An arginine on a β-strand, set among leucine, valine and aromatic residues and next to a helix, was the most distinctive residue of the site. The target was an endonuclease domain-containing protein from Candidatus Binatus sp., possibly a single domain of it, and the binder was a 117-residue nanobody. Every structure and binding effect reported here was computed, not measured.

Target sequence: MPSSESSHETARKLRRQQTAAEQILWRHLRGRRICNAKFRRQFPIGPYFTDFCSIERRVIVELDGSQHADHSGDDEVRTSYLISRGYLVLRFWNDQVLKSADAVLAGIEKVLSLDSSES

Starting nanobody: QVQLQESGGGLVEAGGSLRLSCLGSGLTSKNSVIGWFRQAPGKEREFVASIGGSGGVINYADSVKGRFTISRDNAKNTVYLQMSSLKPEDTAVYYCAGEDDGILFVWGQGTQVTVSS

In silico complex, binder last:
């Protein structure tokens, strides 16, 4: 069976990057640290699990493992569902979080600030 | 980067019609879902309608089904919300929000729709 070892090594690297990006982001989202918004990790909405979700603010933050990933029809259906439930869906690549966490957090803050009933 | 700009709001009598536009500068014509939301004073934001990048996946809130139609002109990177049979309870600031590959969904500045009886 060719390349099974290489596939395992690639999968492990991607999982480590995903975990690291999640940890960085959670450090800043937990405890209402950004715009006083309550975020939950791995929160289910319908048939989907979301990476980070603020129910009260109707904001979802998602991390994606590839900056070159094609958006398939399945991704569009998932996003349309979440939006139809009233959520804004922000997606960032793991690499963006690892290299430019401040920019990612500024983007999240901007959306949360727009949603605030007190400007 | 993506910016969204709403337009087309105004004052209209009950039963009237308005067409809102959401211009998505920087959006690609594929792989972006655009939604309309609205917020009346003292109320939570409410989903109104959404349309997928190809125009195939369309959703409406129950409160607007049959009265509002969402459409998309990808050549102009614009999403339209045709509102008909407007009621006073449709009064709100209407926002479009879009997903793009990358950094940010953007709310636009909003456009006020006021329906008088």
């Amino acid at each position: 069976m060719p390349s099974s070892e290489s596939s395992h090594e690639t999968a492990r690297k991607l999982r480590r990057q995903q975990t690291a990006a999640e940890q960085i982001l959670w450090r800043h989202l937990r405890g209402r640290r950004i715009c006083n918004a309550k975020f939950r990790r791995q929160f289910p909405i319908g048939p989907y699990f979301t990476d980070f979700c603020s129910i009260e603010r109707r904001v979802i933050v998602e991390l994606d493992g590839s900056q070159h990933a094609d958006h398939s029809g399945d991704d569009e259906v998932r996003t349309s569902y979440l939006i139809s439930r009233g959520y804004l869906v922000l997606r960032f690549w793991n690499d963006q979080v690892l290299k430019s966490a401040d920019a990612v957090l500024a983007g999240i803050e901007k959306v949360l600030s727009l949603d605030s009933s007190e400007s | 980067q993506v910016q969204l700009q709403e337009s087309g709001g105004g004052l209209v009598e009950a039963g009237g019609s308005l067409r809102l536009s959401c211009l998505g500068s920087g959006l690609t014509s594929k792989n972006s879902v655009i939604g309309w939301f609205r917020q009346a004073p003292g109320k939570e934001r409410e989903f109104v309608a959404s349309i997928g990048g190809s125009g195939g996946v369309i959703n409406y809130a129950d409160s607007v089904k049959g009265r509002f139609t969402i459409s998309r002109d990808n050549a102009k990177n614009t999403v339209y919300l045709q509102m008909s049979s407007l009621k006073p309870e449709d009064t709100a600031v209407y926002y479009c929000a879009g997903e793009d590959d990358g950094i940010l969904f953007v709310w636009g500045q909003g456009t006020q729709v006021t329906v008088s009886s």

Each chain was numbered sequentially, without an antibody scheme. At the start, the nanobody's V33, F47, G53 and N59 met the target helix spanning E76 to S84. Its CDR3 lay along the target's V89 to F92, with binder E99 forming a salt bridge to the arginine, R91. In the framework, F37 and W107 rested on target L88, and R45 paired with target D115. Each design was made from the best so far, the incumbent, and compared with it. Mutated positions always belong to the nanobody, and the partners named for them to the target.

The first design, G102S, altered a CDR3 glycine that grazed R91, W93 and Q96. Predicted affinity decreased sharply, and no reliable pose emerged. Glycine can adopt backbone angles that other residues resist, and the loop may have relied on that freedom.

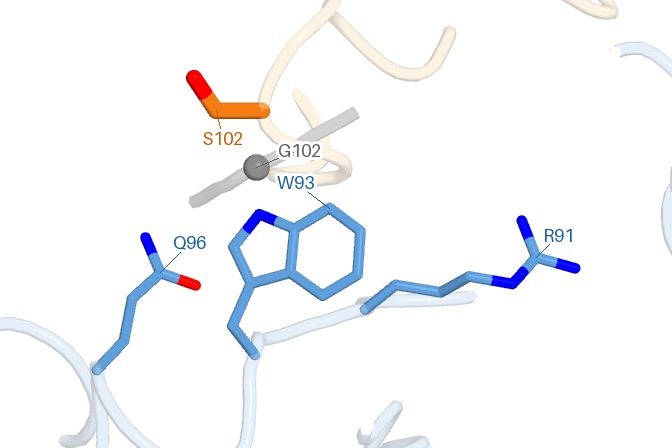
G102S near target R91, W93 and Q96, with the old residue in gray, the new in orange and the target in blue. Only one of the repeated predictions is pictured each time, with dashes for its possible hydrogen bonds; the discussion ignores those that don't recur across predictions.

G52Q/N59F/G102N changed the same glycine and two CDR2 residues: G52, which brushed E76, and N59, which lay against S84. The modelled interaction became much weaker and the binder could not be placed with confidence. Losing G102 might have sufficed, leaving the CDR2 mutations unresolved.

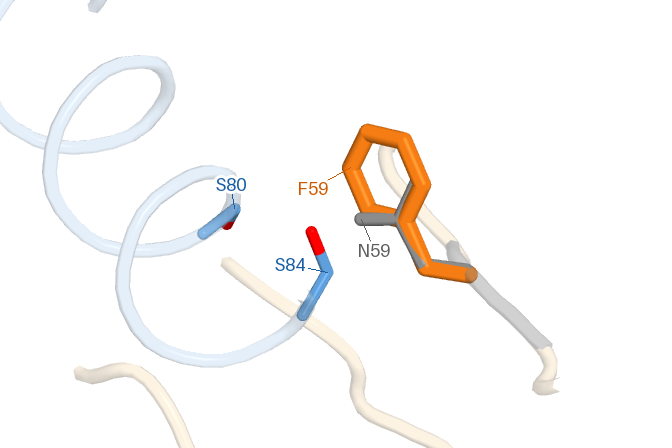
N59F near target S80 and S84, with the variant superimposed on the earlier pose.

G102Q put a longer polar side chain at the glycine beside R91, W93 and Q96. It was inferior by the score, and its pose was uncertain. An amide able to hydrogen-bond apparently did not make up for the glycine.

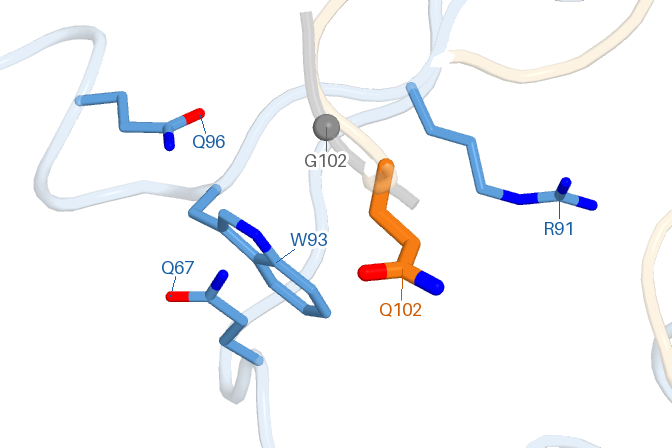
G102Q with target Q67, R91, W93 and Q96.

V57I lengthened a CDR2 valine that only skimmed V77 and S80. Predicted affinity increased, and this design became the incumbent. The isoleucine packed against E76 and V77, suggesting that one extra carbon brought it within reach of the helix.

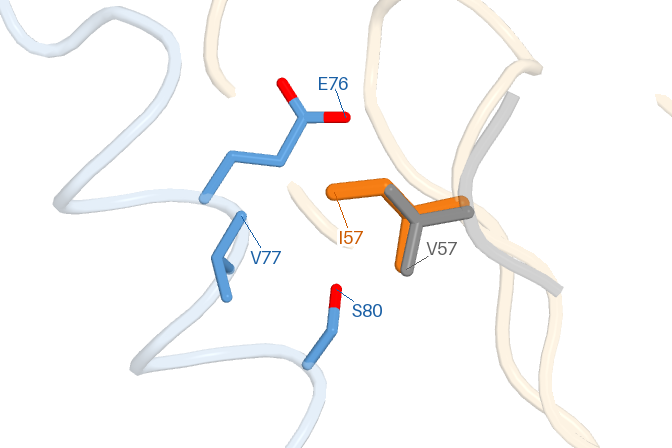
V57I beside target E76, V77 and S80.

I57N/E99K/G102W replaced that isoleucine, the glutamate paired with R91, and the glycine near R91, F92, W93 and Q96. The modelled interaction weakened. N57 hydrogen-bonded to E76, while W102 made only slight contact with W93. K99 found a salt bridge with D75 and packed on T79 and R91, but brought its positive charge close to that arginine; binder D101 likewise came near the acidic D75. These repulsions may have outweighed the new bonds, although no mutation was isolated.

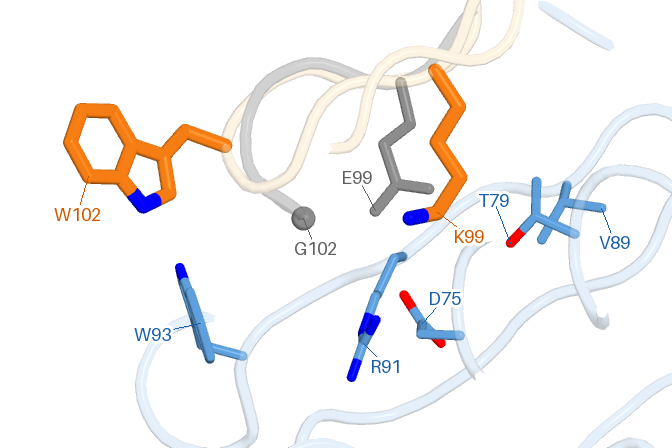
E99K and G102W with target D75, T79, V89, R91 and W93.

I103E placed an acid in CDR3 where isoleucine lightly touched R91, F92 and Q96. It proved far inferior by the score and gave no dependable pose. Proximity to an arginine was evidently not enough, perhaps because the loop already carried three acidic residues.

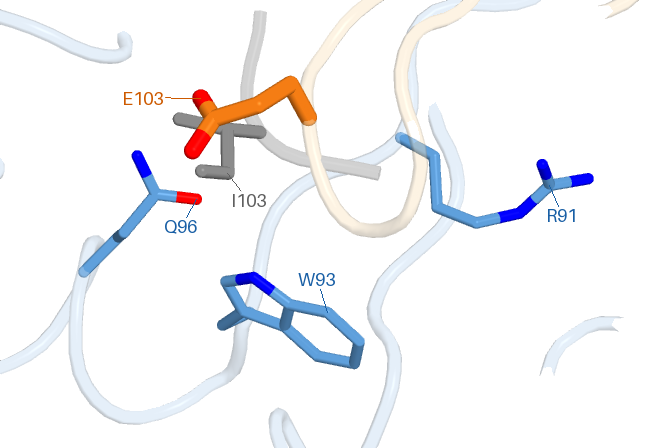
I103E overlaid on the earlier pose, near target R91, W93 and Q96.

D100G/D101G/I103G removed the same isoleucine and two CDR3 aspartates that had no stable partners. The modelled interaction grew stronger, and all three glycines were carried forward. G103 formed a main-chain hydrogen bond with the backbone of R91, and the backbone of G102 bonded to Q96. A more flexible, less acidic loop probably settled closer to the strand, though the credit could not be divided.

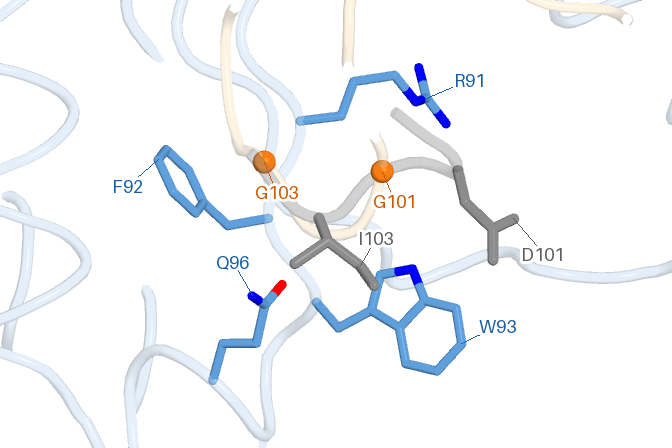
I103G and D101G with target R91, F92, W93 and Q96.

G52R/G102A/G103I added side chains to the glycine near E76 and to the glycines bonded to Q96 and R91. Predicted affinity fell steeply, with no trustworthy pose. Disruption of the CDR3 backbone bonds was plausible, but the arginine in CDR2 could also have contributed.

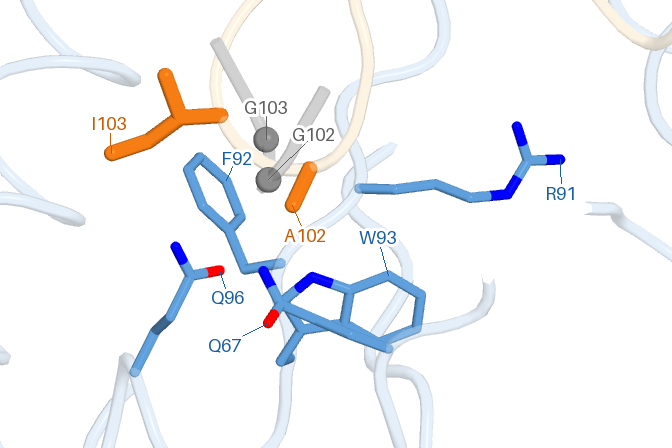
G103I and G102A with target Q67, R91, F92, W93 and Q96.

S50V exchanged a CDR2 serine in marginal contact with S80 and I83. Predicted affinity was essentially unchanged, so the incumbent stood. Valine packed against both residues, but the added contact brought no evident benefit.

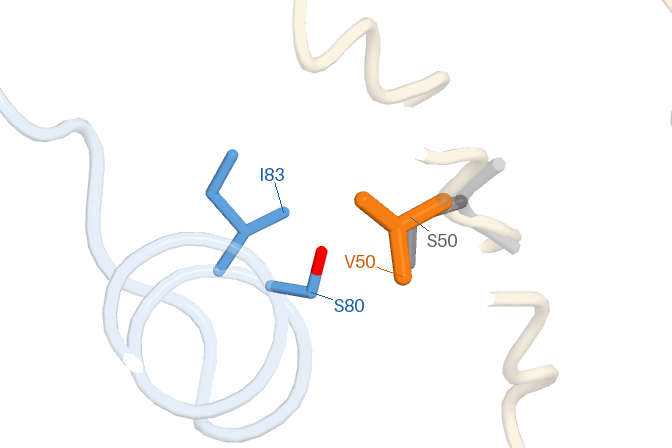
S50V facing target S80 and I83.

G52I/I57L/G102P altered the glycine beside E76, the isoleucine on E76 and V77, and the glycine bonded to Q96. The design was much inferior by the score, and its placement was unreliable. Proline restricts the backbone and lacks an amide hydrogen, making G102P a likely contributor; the other mutations could not be judged separately.

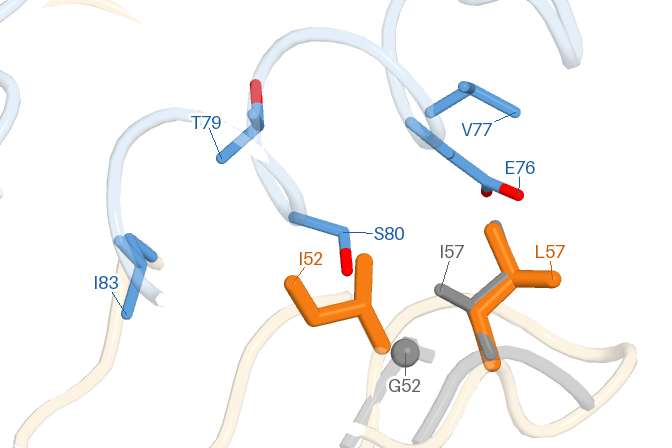
I57L and G52I with target E76, V77, T79, S80 and I83.

V33T introduced a hydroxyl into the CDR1 valine that packed on E76, T79, S80 and I83. The modelled interaction got weaker. Threonine retained only the contact with I83. Since the two side chains have nearly the same shape, the position appeared to prefer a nonpolar surface.

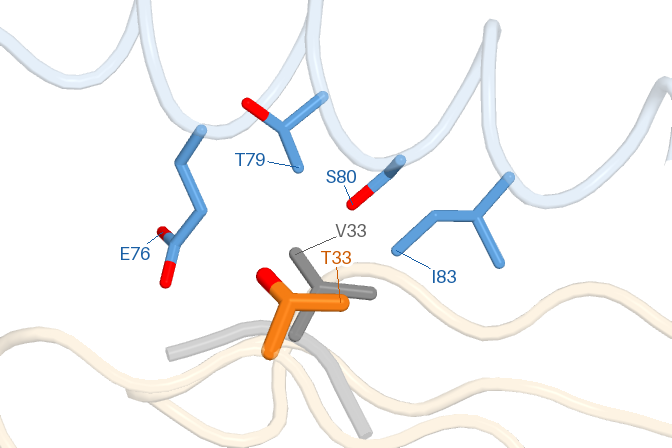
V33T against target E76, T79, S80 and I83.

S50D put a carboxylate in place of the serine near S80 and I83. Predicted affinity decreased greatly, and no convincing pose was found. Burying a charge beside an isoleucine, with no countercharge, was the probable cost.

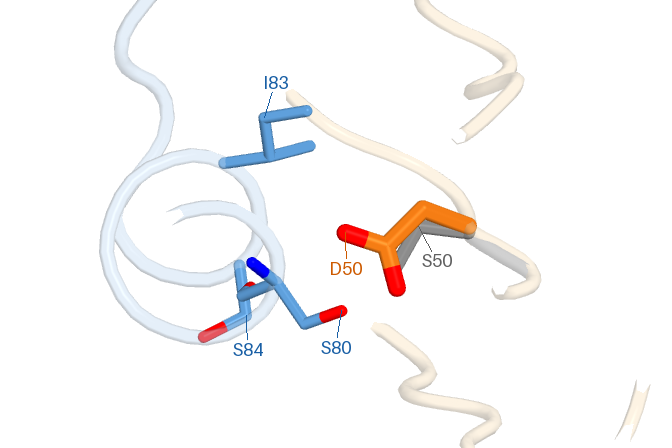
S50D superimposed on the earlier pose, with target S80, I83 and S84.

S50L/A97R/E99L changed that serine, a CDR3 alanine grazing L88, and the glutamate that packed on R91 and bonded to its backbone. The modelled interaction was far weaker and the pose indeterminate. Crowding by the larger residues at 50 and 97, or loss of the glutamate, could each have been responsible.

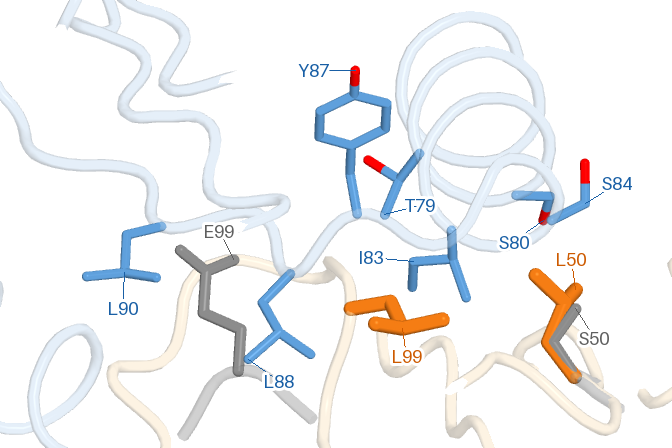
E99L and S50L laid onto the earlier pose, with target T79, S80, I83, S84, Y87, L88 and L90.

S29I/S50V/G53S combined mutations at a CDR1 serine without steady contacts, the serine near S80 and I83, and a CDR2 glycine whose backbone bonded to E76. It was superior by the score and became the incumbent. S53 kept the backbone bond and added another hydrogen bond to E76, V50 packed on S80 and I83, and I29 remained without a partner. Binder E99 gained contact with T79, while V33 lost I83 and N59 lost S84. Because S50V alone had been neutral, the new bond to E76 was an attractive explanation, though an unproven one.

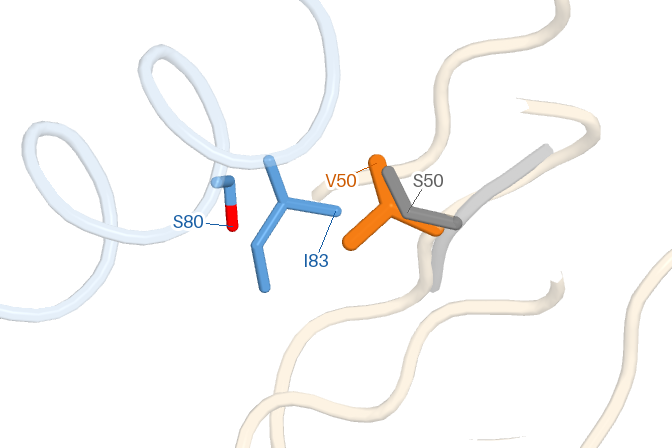
S50V with target S80 and I83.

V50T/L104S/F105Y made three residues more polar: the valine on S80 and I83, the CDR3 leucine on F92, and its neighbouring phenylalanine, which just reached V89. Predicted affinity decreased. Y105 packed on L88, V89, L90 and V111, but T50 kept only I83 and S104 had no lasting contact. The lost nonpolar packing may have exceeded anything the tyrosine supplied.

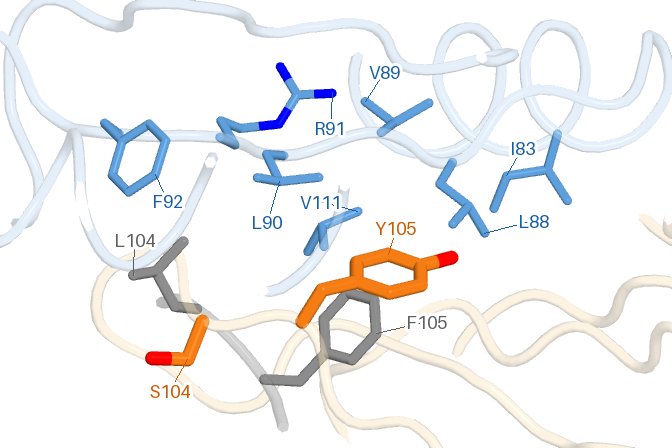
F105Y and L104S with target I83, L88, V89, L90, R91, F92 and V111.

S32L replaced a CDR1 serine that made no persistent contact with the target. The modelled interaction strengthened, giving a new incumbent. Leucine made no such contact either, so direct packing did not explain the gain. Elsewhere, binder G102 formed a main-chain bond with R91 and N59 regained S84, while V33, F37 and E99 lost S80, G86 and T79, respectively. The leucine may have acted through loop conformation.

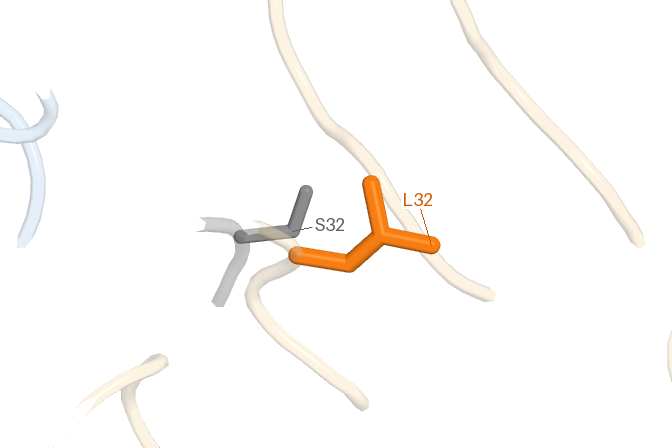
S32L, with no target residue close enough to be drawn.

G102I replaced the glycine whose backbone now bonded to both R91 and Q96. It was inferior by the score. Isoleucine packed on D64, R91, F92 and W93, but both hydrogen bonds disappeared. Binder E99 traded packing on R91 for T79, and F37 regained G86. A large side chain could thus be accommodated, but seemingly at the expense of more valuable backbone interactions.

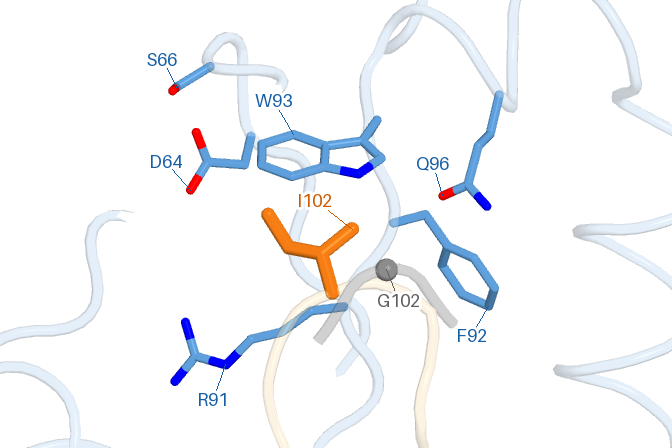
G102I with target D64, S66, R91, F92, W93 and Q96.

The best design overall was the incumbent established by S32L, carrying S29I/S32L/S50V/G53S/V57I/D100G/D101G/I103G. Its predicted affinity was far higher than that of the starting nanobody, and its interface was modelled with confidence.

Final nanobody: QVQLQESGGGLVEAGGSLRLSCLGSGLTIKNLVIGWFRQAPGKEREFVAVIGSSGGIINYADSVKGRFTISRDNAKNTVYLQMSSLKPEDTAVYYCAGEGGGGLFVWGQGTQVTVSS

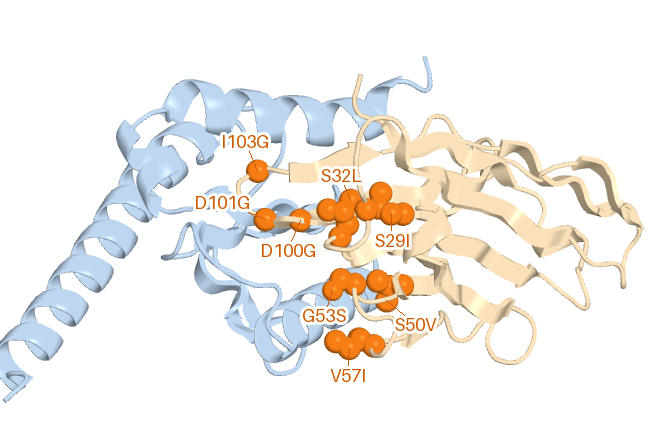
The final complex, with the target in pale blue, the binder in pale orange and side chains differing from the start as orange spheres.

Along the target strand, the predictions favored a glycine-rich CDR3, with G102 and G103 bonding to the backbone of R91, G102 also reaching Q96, and E99 supplying the countercharge to R91. On the helix they favored nonpolar V33 and I57 in the binder, a small uncharged residue at 50, and, less certainly, serine at 53 to bond with target E76. Leucine at binder position 32 helped without steady contact. The binder's F37, F47, F105 and W107 covered the hydrophobic surface formed by target I83, L88, L90, V111 and L114, and its R45 paired with D115, although the framework residues were never varied. The predictions disfavored every replacement tried for G102, an acid at 50 or 103, and threonine at 33. Designs that replaced G52 or E99 also fared worse, but always carried other mutations.